Mutations in a nanobody designed against a Lentzea anti-sigma factor antagonist

The target was an anti-sigma factor antagonist from Lentzea.

Target sequence: MLVVTTAESSGVSTVLTVAGVLDTDGAERLLSRIDRLLGQGRRRLVLDLDGVEFCDSSGVSALVRGHARASAAAGGLRIAAASPQVLKVLKISGLARMFGLKSTVDKLASANTVRS

Starting nanobody, numbered sequentially along the chain: QVQLVESGGGLVQAGGSLRLSCAASGRTFDLPQMGWYRQAPGKQRELVAAILLGGGTNYGDFVKGRFTISRGNAKNTVYLQMNSLSVEDTAVYYCAALTIADFFRNGLRLDVFSYWGQGTQVTVSS

Folding the sequences together gives this model.
């Protein structure tokens, strides 16, 4: 089960503290909260994912979609902290930089002989 | 369910330039990586350029600064600007994409692409 707690940080940013499981249901809960904040005009969002125990493809997709929605609202979404599992996934996927996390540059396909 | 459509190929004289475009459609929200591969007759398909959703890029060694990959603002279109073309660049150029779901299904690998376009021919004459 995913728990999302919101608090306004300094300035105009809204911090979402996220704990639990970012699976299909968790992704829906997170996106619903993000959409509600955007509808309220709270469009500069900061996620604290240090409490996220597990994240599957639905969870990562929700993070990317939330970032896109915040950007479309002339705001943004970044990640201030994440658990080791979430960090690993974001770094390996090449998404860490998009969320303002320290990244390993150039995690792209490296050889033309690799296939699916 | 992603479809990739390349455009911009054709005939060009050596030293010339071409700009390839690839538009992704369908369920495209989550394409962490898109790229270009090429295959010349009798050769294996090889990486030309790849770009991450977060902006990182990688190029095949033969590019030597002549080509630039970029993504459009909506991030489901990629471009390949090709300058200083030579006869050795003659090939079919393929757009490729990876989804987040397939990234997980393939064991968290960026070097395995899920979808491929039909290709666009680039022919460089001397």

No experiments stand behind the structures and binding outcomes described here; all are computed predictions.

The first trial, L52Y/L108V, was expected to bind far less tightly than the starting design. In CDR2, binder L52 had rested against target G94 and L108, while the binder's own L108, in CDR3, had touched target I92. The variant could not be placed reliably on the target. Tyrosine may have crowded the first site, or valine fallen short at the second.

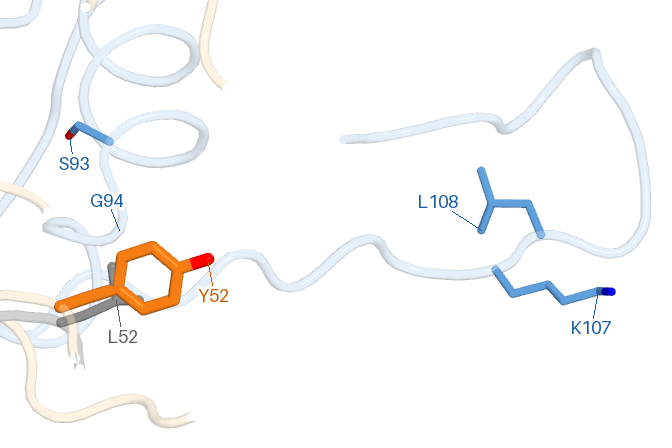
L52Y near target S93, G94, K107 and L108, with the old side chain gray, the new one orange and target residues blue. The close-ups each come from a single predicted structure, whose polar contacts are dashed; the text goes by what most predictions agree on, which may be fewer bonds.

With N58F/V112F, the predicted association deteriorated. Binder N58 in CDR2 had lain against target L108 and hydrogen-bonded to the backbone of target A109, whereas binder V112 in CDR3 had no stable contact. A phenylalanine side chain cannot make that bond, a possible cost, although the new binding geometry was too uncertain to confirm it.

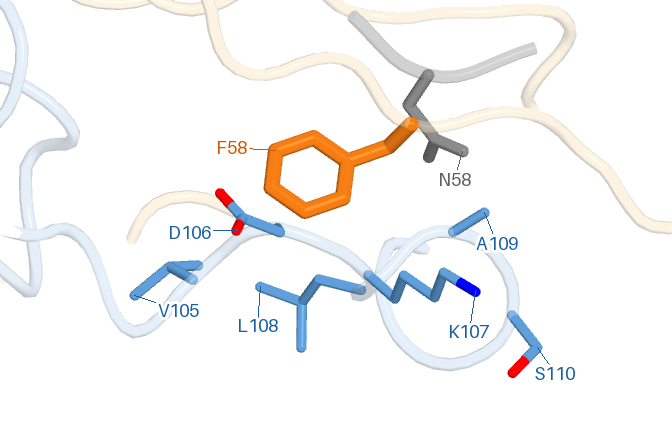
N58F beside the target stretch from V105 to S110.

The N58R/L108T variant was dropped, with much weaker computed binding. It put a long, charged side chain where binder N58 had met the target backbone, and a small polar one where leucine had covered target I92. Either could have disturbed the fit, but no dependable model of the complex emerged.

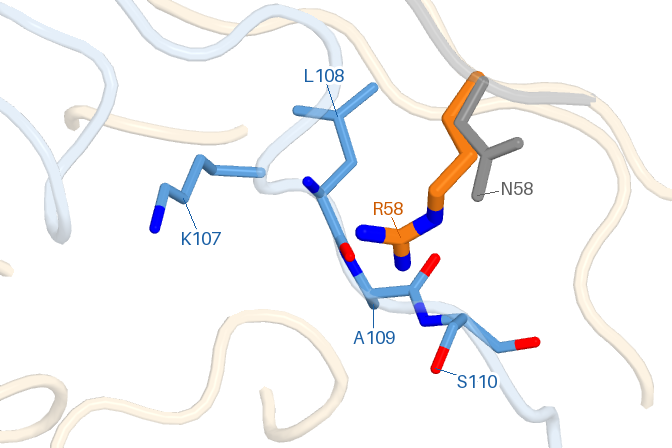
N58R overlaid on the earlier design's pose, near target K107, L108, A109 and S110.

The G56R/F104W variant was predicted to bind far less tightly than the running best, still the starting design. Binder G56 in CDR2 had only grazed target D106, but F104 in CDR3 had nestled against target D56, S57, V60 and V89. The new contacts were unresolved. That site may have lacked room for an indole, or CDR2 may have needed its flexible glycine.

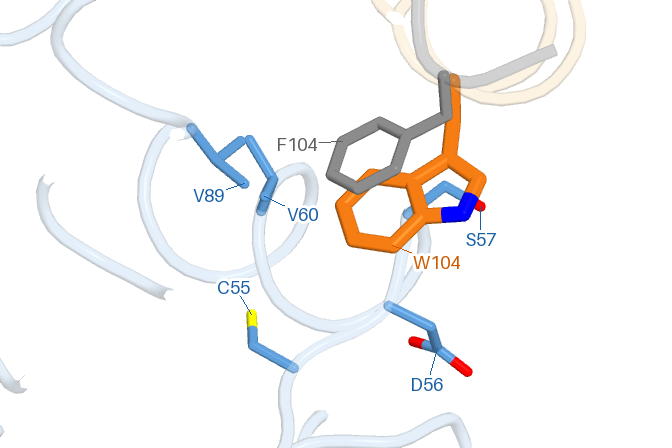
F104W among target C55, D56, S57, V60 and V89.

With Q33R/L108W, the modelled association improved, and this variant became the running best. Binder position 108 had touched only target I92 as leucine, but as tryptophan it also reached K88 and V89. A broad ring suits such a surface, made of branched hydrophobic residues and the aliphatic stem of a lysine. In CDR1, Q33 had touched target L108, whereas R33 found no steady partner. Binder D30 also lost its hydrogen bond to target S61, and binder L53 its contact with target V64. Tryptophan was thus the more visible explanation, though neither mutation was tested alone.

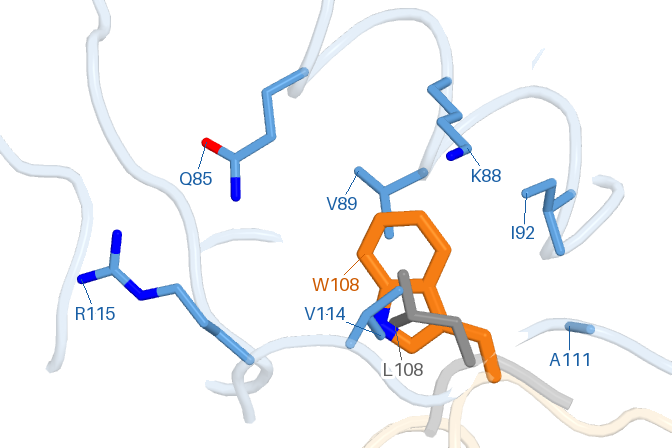
Binder L108W with nearby target residues including Q85, K88, V89 and I92.

The F104S/L110S variant, built on Q33R/L108W, was discarded for much poorer predicted binding. In CDR3, F104 had still covered target D56, S57, V60 and V89, and L110 had leaned on target S93. Two serines probably removed too much of the nonpolar surface buried there, and the nanobody had no clear placement.

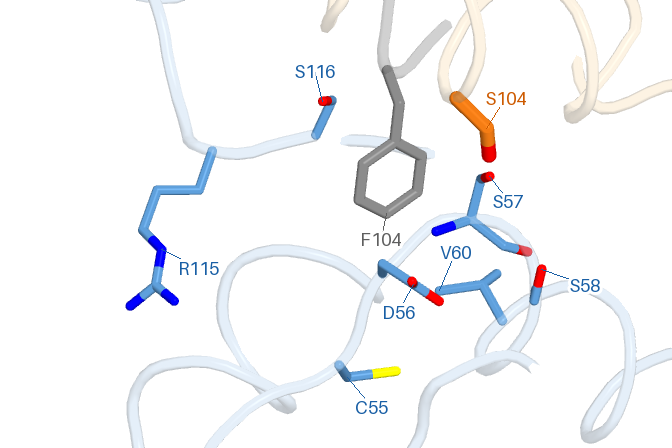
F104S superimposed on the earlier pose, near target D56, S57 and V60.

The N58Y/F104W variant was expected to bind far more weakly than the running best. Binder N58 had no persistent contact in this background, while F104 occupied its usual site beside target V60 and V89. No reliable complex was obtained. A second large loss with F104W, alongside a different mutation, strengthened the suspicion that tryptophan fitted poorly there.

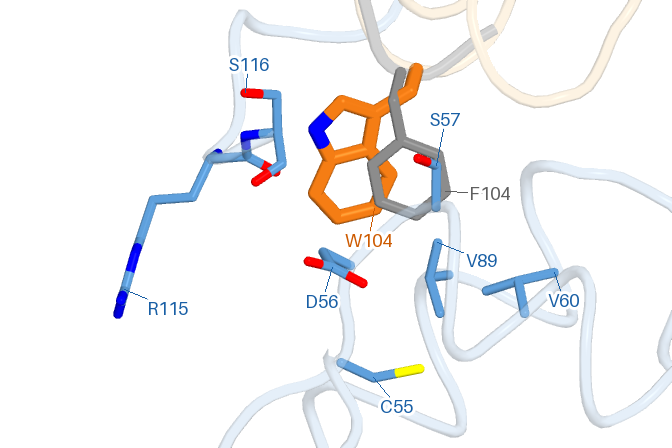
F104W laid over the earlier pose, with target D56, S57, V60 and V89 nearby.

With F103W/L110I, the computed association weakened. In CDR3, F103 had contacted target I92 and S93; W103 kept S93 but traded I92 for V60, V89 and L95. Binder I110 touched target S93 as leucine had. The nanobody shifted, bringing its L53 onto target V64 and moving its W108 off target K88 and onto D56 and V60. Binder F104 meanwhile lost target V60 and V89. The larger ring at 103 appeared to compete with its neighbour for the same surface, so the added contacts came at a price.

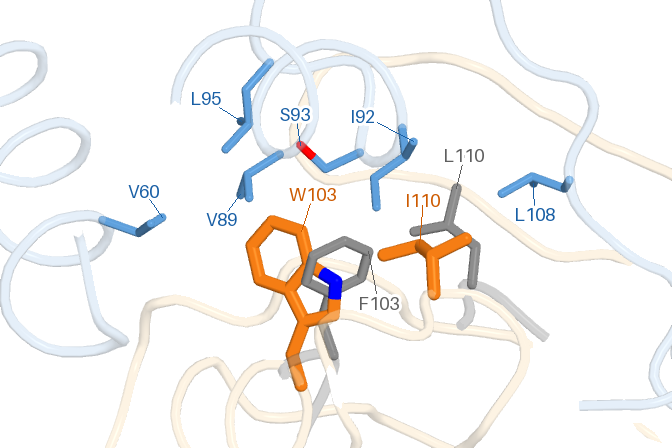
F103W/L110I with target V60, V89, I92, S93, L95 and L108.

The P32D/F104N variant was set aside, its predicted binding far worse. Binder P32 in CDR1 had just brushed target S93 and L95, and F104 had covered the site around target V60 and V89. The variant's position was uncertain, but a charge beside leucine and an amide beside valines would both be costly to shield from water.

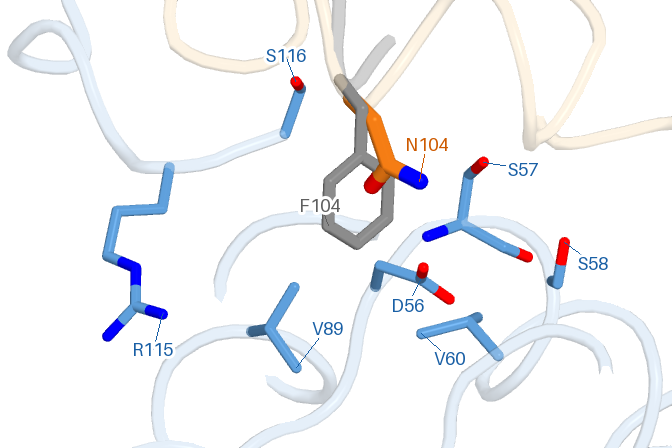
F104N overlaid on the earlier pose, near target D56, S57, V60 and V89.

The F104L/W108L variant was predicted to bind much less tightly than the running best. It removed the binder rings that had covered the target from D56 and V60 across to K88 and I92, and gave no trustworthy binding geometry. Since both replacements were nonpolar, hydrophobicity alone seemed insufficient at one or both positions.

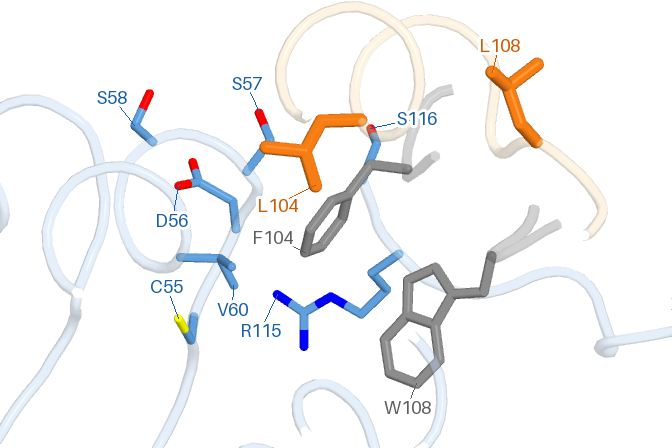
F104L/W108L superimposed on the earlier pose, beside target C55, D56, S57 and V60.

With L53Y/G54V, the modelled association declined. In CDR2, Y53 retained leucine's contacts with target L95 and M98. Binder G54 had skimmed target G94, R97 and M98, and V54 now pressed against M98. Binder D30 also regained its hydrogen bond to target S61. These contacts did not explain the loss, though a branched residue in place of glycine might have strained the loop.

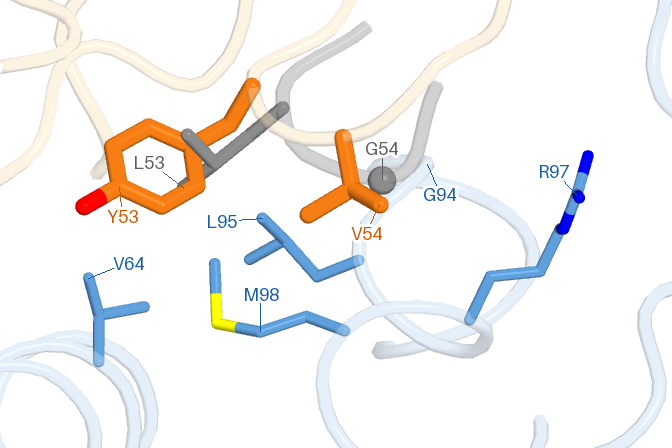
L53Y/G54V near target V64, G94, L95, R97 and M98.

The P32L/L53V variant was a keeper, predicted to bind far better, and both mutations joined Q33R/L108W in the running best. Where binder P32 had scarcely reached target S93 and L95, L32 settled against L95. Binder position 53 exchanged target L95 and M98 for V64, and the bond from binder D30 to target S61 returned. The two aliphatic side chains may have shared this hydrophobic helical surface more effectively, but their contributions were not separated. The hydrogen bond was unlikely to be the whole reason, since it had also returned with L53Y/G54V.

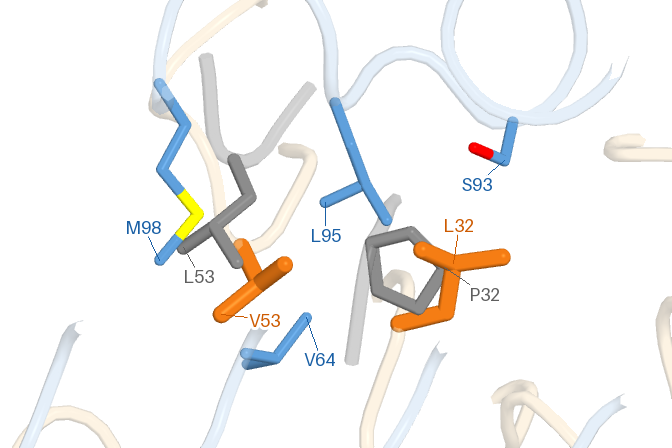
P32L/L53V beside target V64, S93, L95 and M98.

The I100L/F104M variant was expected to bind far less tightly than this new running best. In CDR3, I100 had spanned target S57, V60, S61 and V64, whereas L100 kept only V60 and S61. Binder M104 retained target D56, S57 and V89 but lost V60, and the nanobody moved. Even these conservative mutations thinned the packing along the helix, suggesting that side-chain shape mattered.

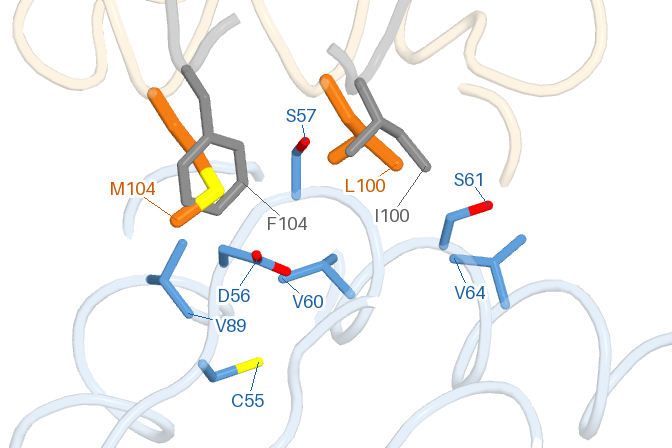
I100L/F104M among target D56, S57, V60, S61, V64 and V89.

With D30G/R109Y, the predicted association deteriorated sharply. Glycine removed the CDR1 hydrogen bond to target S61, the binding orientation changed, and neighbouring binder F29 came away from target R65. Binder position 109 in CDR3 had no lasting contact as either arginine or tyrosine. The lost contacts pointed toward CDR1, although an indirect effect of R109Y remained possible.

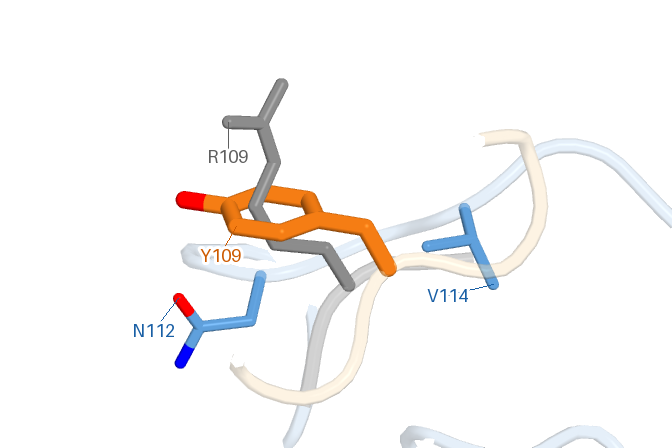
R109Y with target N112 and V114.

The L32F/W108L variant was rejected, with much weaker modelled binding. Binder F32 touched target L95 just as L32 had, but binder L108 kept only target I92, giving up K88 and V89 as the complex rearranged. This reversed the contacts gained earlier and supported a role for tryptophan, though extra bulk at position 32 could also have contributed.

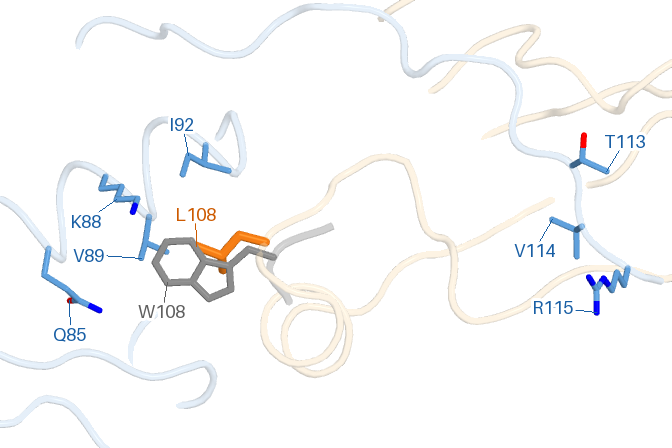
W108L near target Q85, K88, V89 and I92.

The I100Y/R109Y variant was predicted to bind far less tightly than the running best. Binder I100 had fitted along target S57, V60, S61 and V64, while binder R109 had no regular partner. No convincing placement was found. Tyrosine may have been too large against the helix, but R109Y had now appeared in two large losses and could not be cleared.

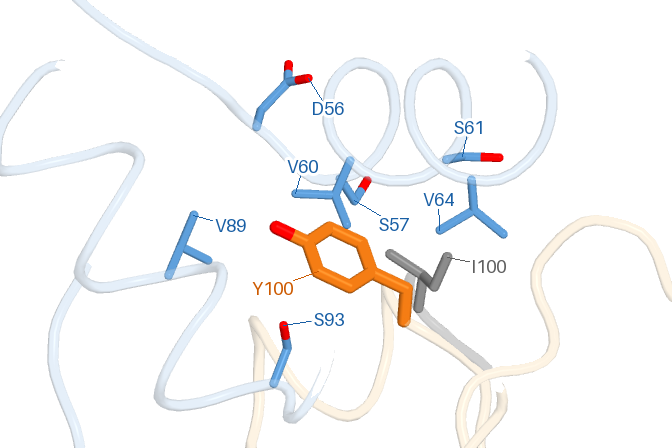
I100Y laid over the earlier pose, near target S57, V60, S61 and V64.

The best design overall was P32L/Q33R/L53V/L108W. It was predicted to bind far better than the starting nanobody, and its interface was modelled with confidence.

Final sequence: QVQLVESGGGLVQAGGSLRLSCAASGRTFDLLRMGWYRQAPGKQRELVAAILVGGGTNYGDFVKGRFTISRGNAKNTVYLQMNSLSVEDTAVYYCAALTIADFFRNGWRLDVFSYWGQGTQVTVSS

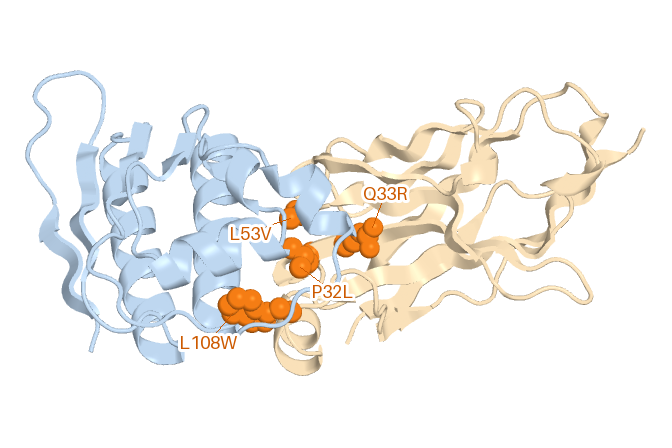
The whole final complex, with the target pale blue, the binder pale orange and the side chains that differ from the start as orange spheres.

The predictions favored a closely fitted, mostly hydrophobic interface led by CDR3. Its core was a beta-branched I100 against target S57, V60, S61 and V64, a phenyl ring at 104 against target D56, S57, V60 and V89, and a broad tryptophan at 108 across target K88, V89 and I92. Binder F103 covered target I92 and S93, with binder L110 also on S93. Around that core, the preferred binder side chains were aliphatic: L32 on target L95, V53 on target V64 and L52 on target G94. Binder D30 supplied a hydrogen bond to target S61, beside binder F29 on target R65.

The predictions disfavored every variant that replaced binder F104, whether with a larger, smaller or polar residue, and both that replaced I100. They also went against variants with smaller side chains at binder position 108, tryptophan at 103, aspartate or phenylalanine at 32, glycine at 30, or added bulk in CDR2. Because mutations always came in pairs, these preferences for single positions remained inferences. Overall, the computed results favored matching each side chain's shape to its patch of the target over simply adding size or hydrophobicity.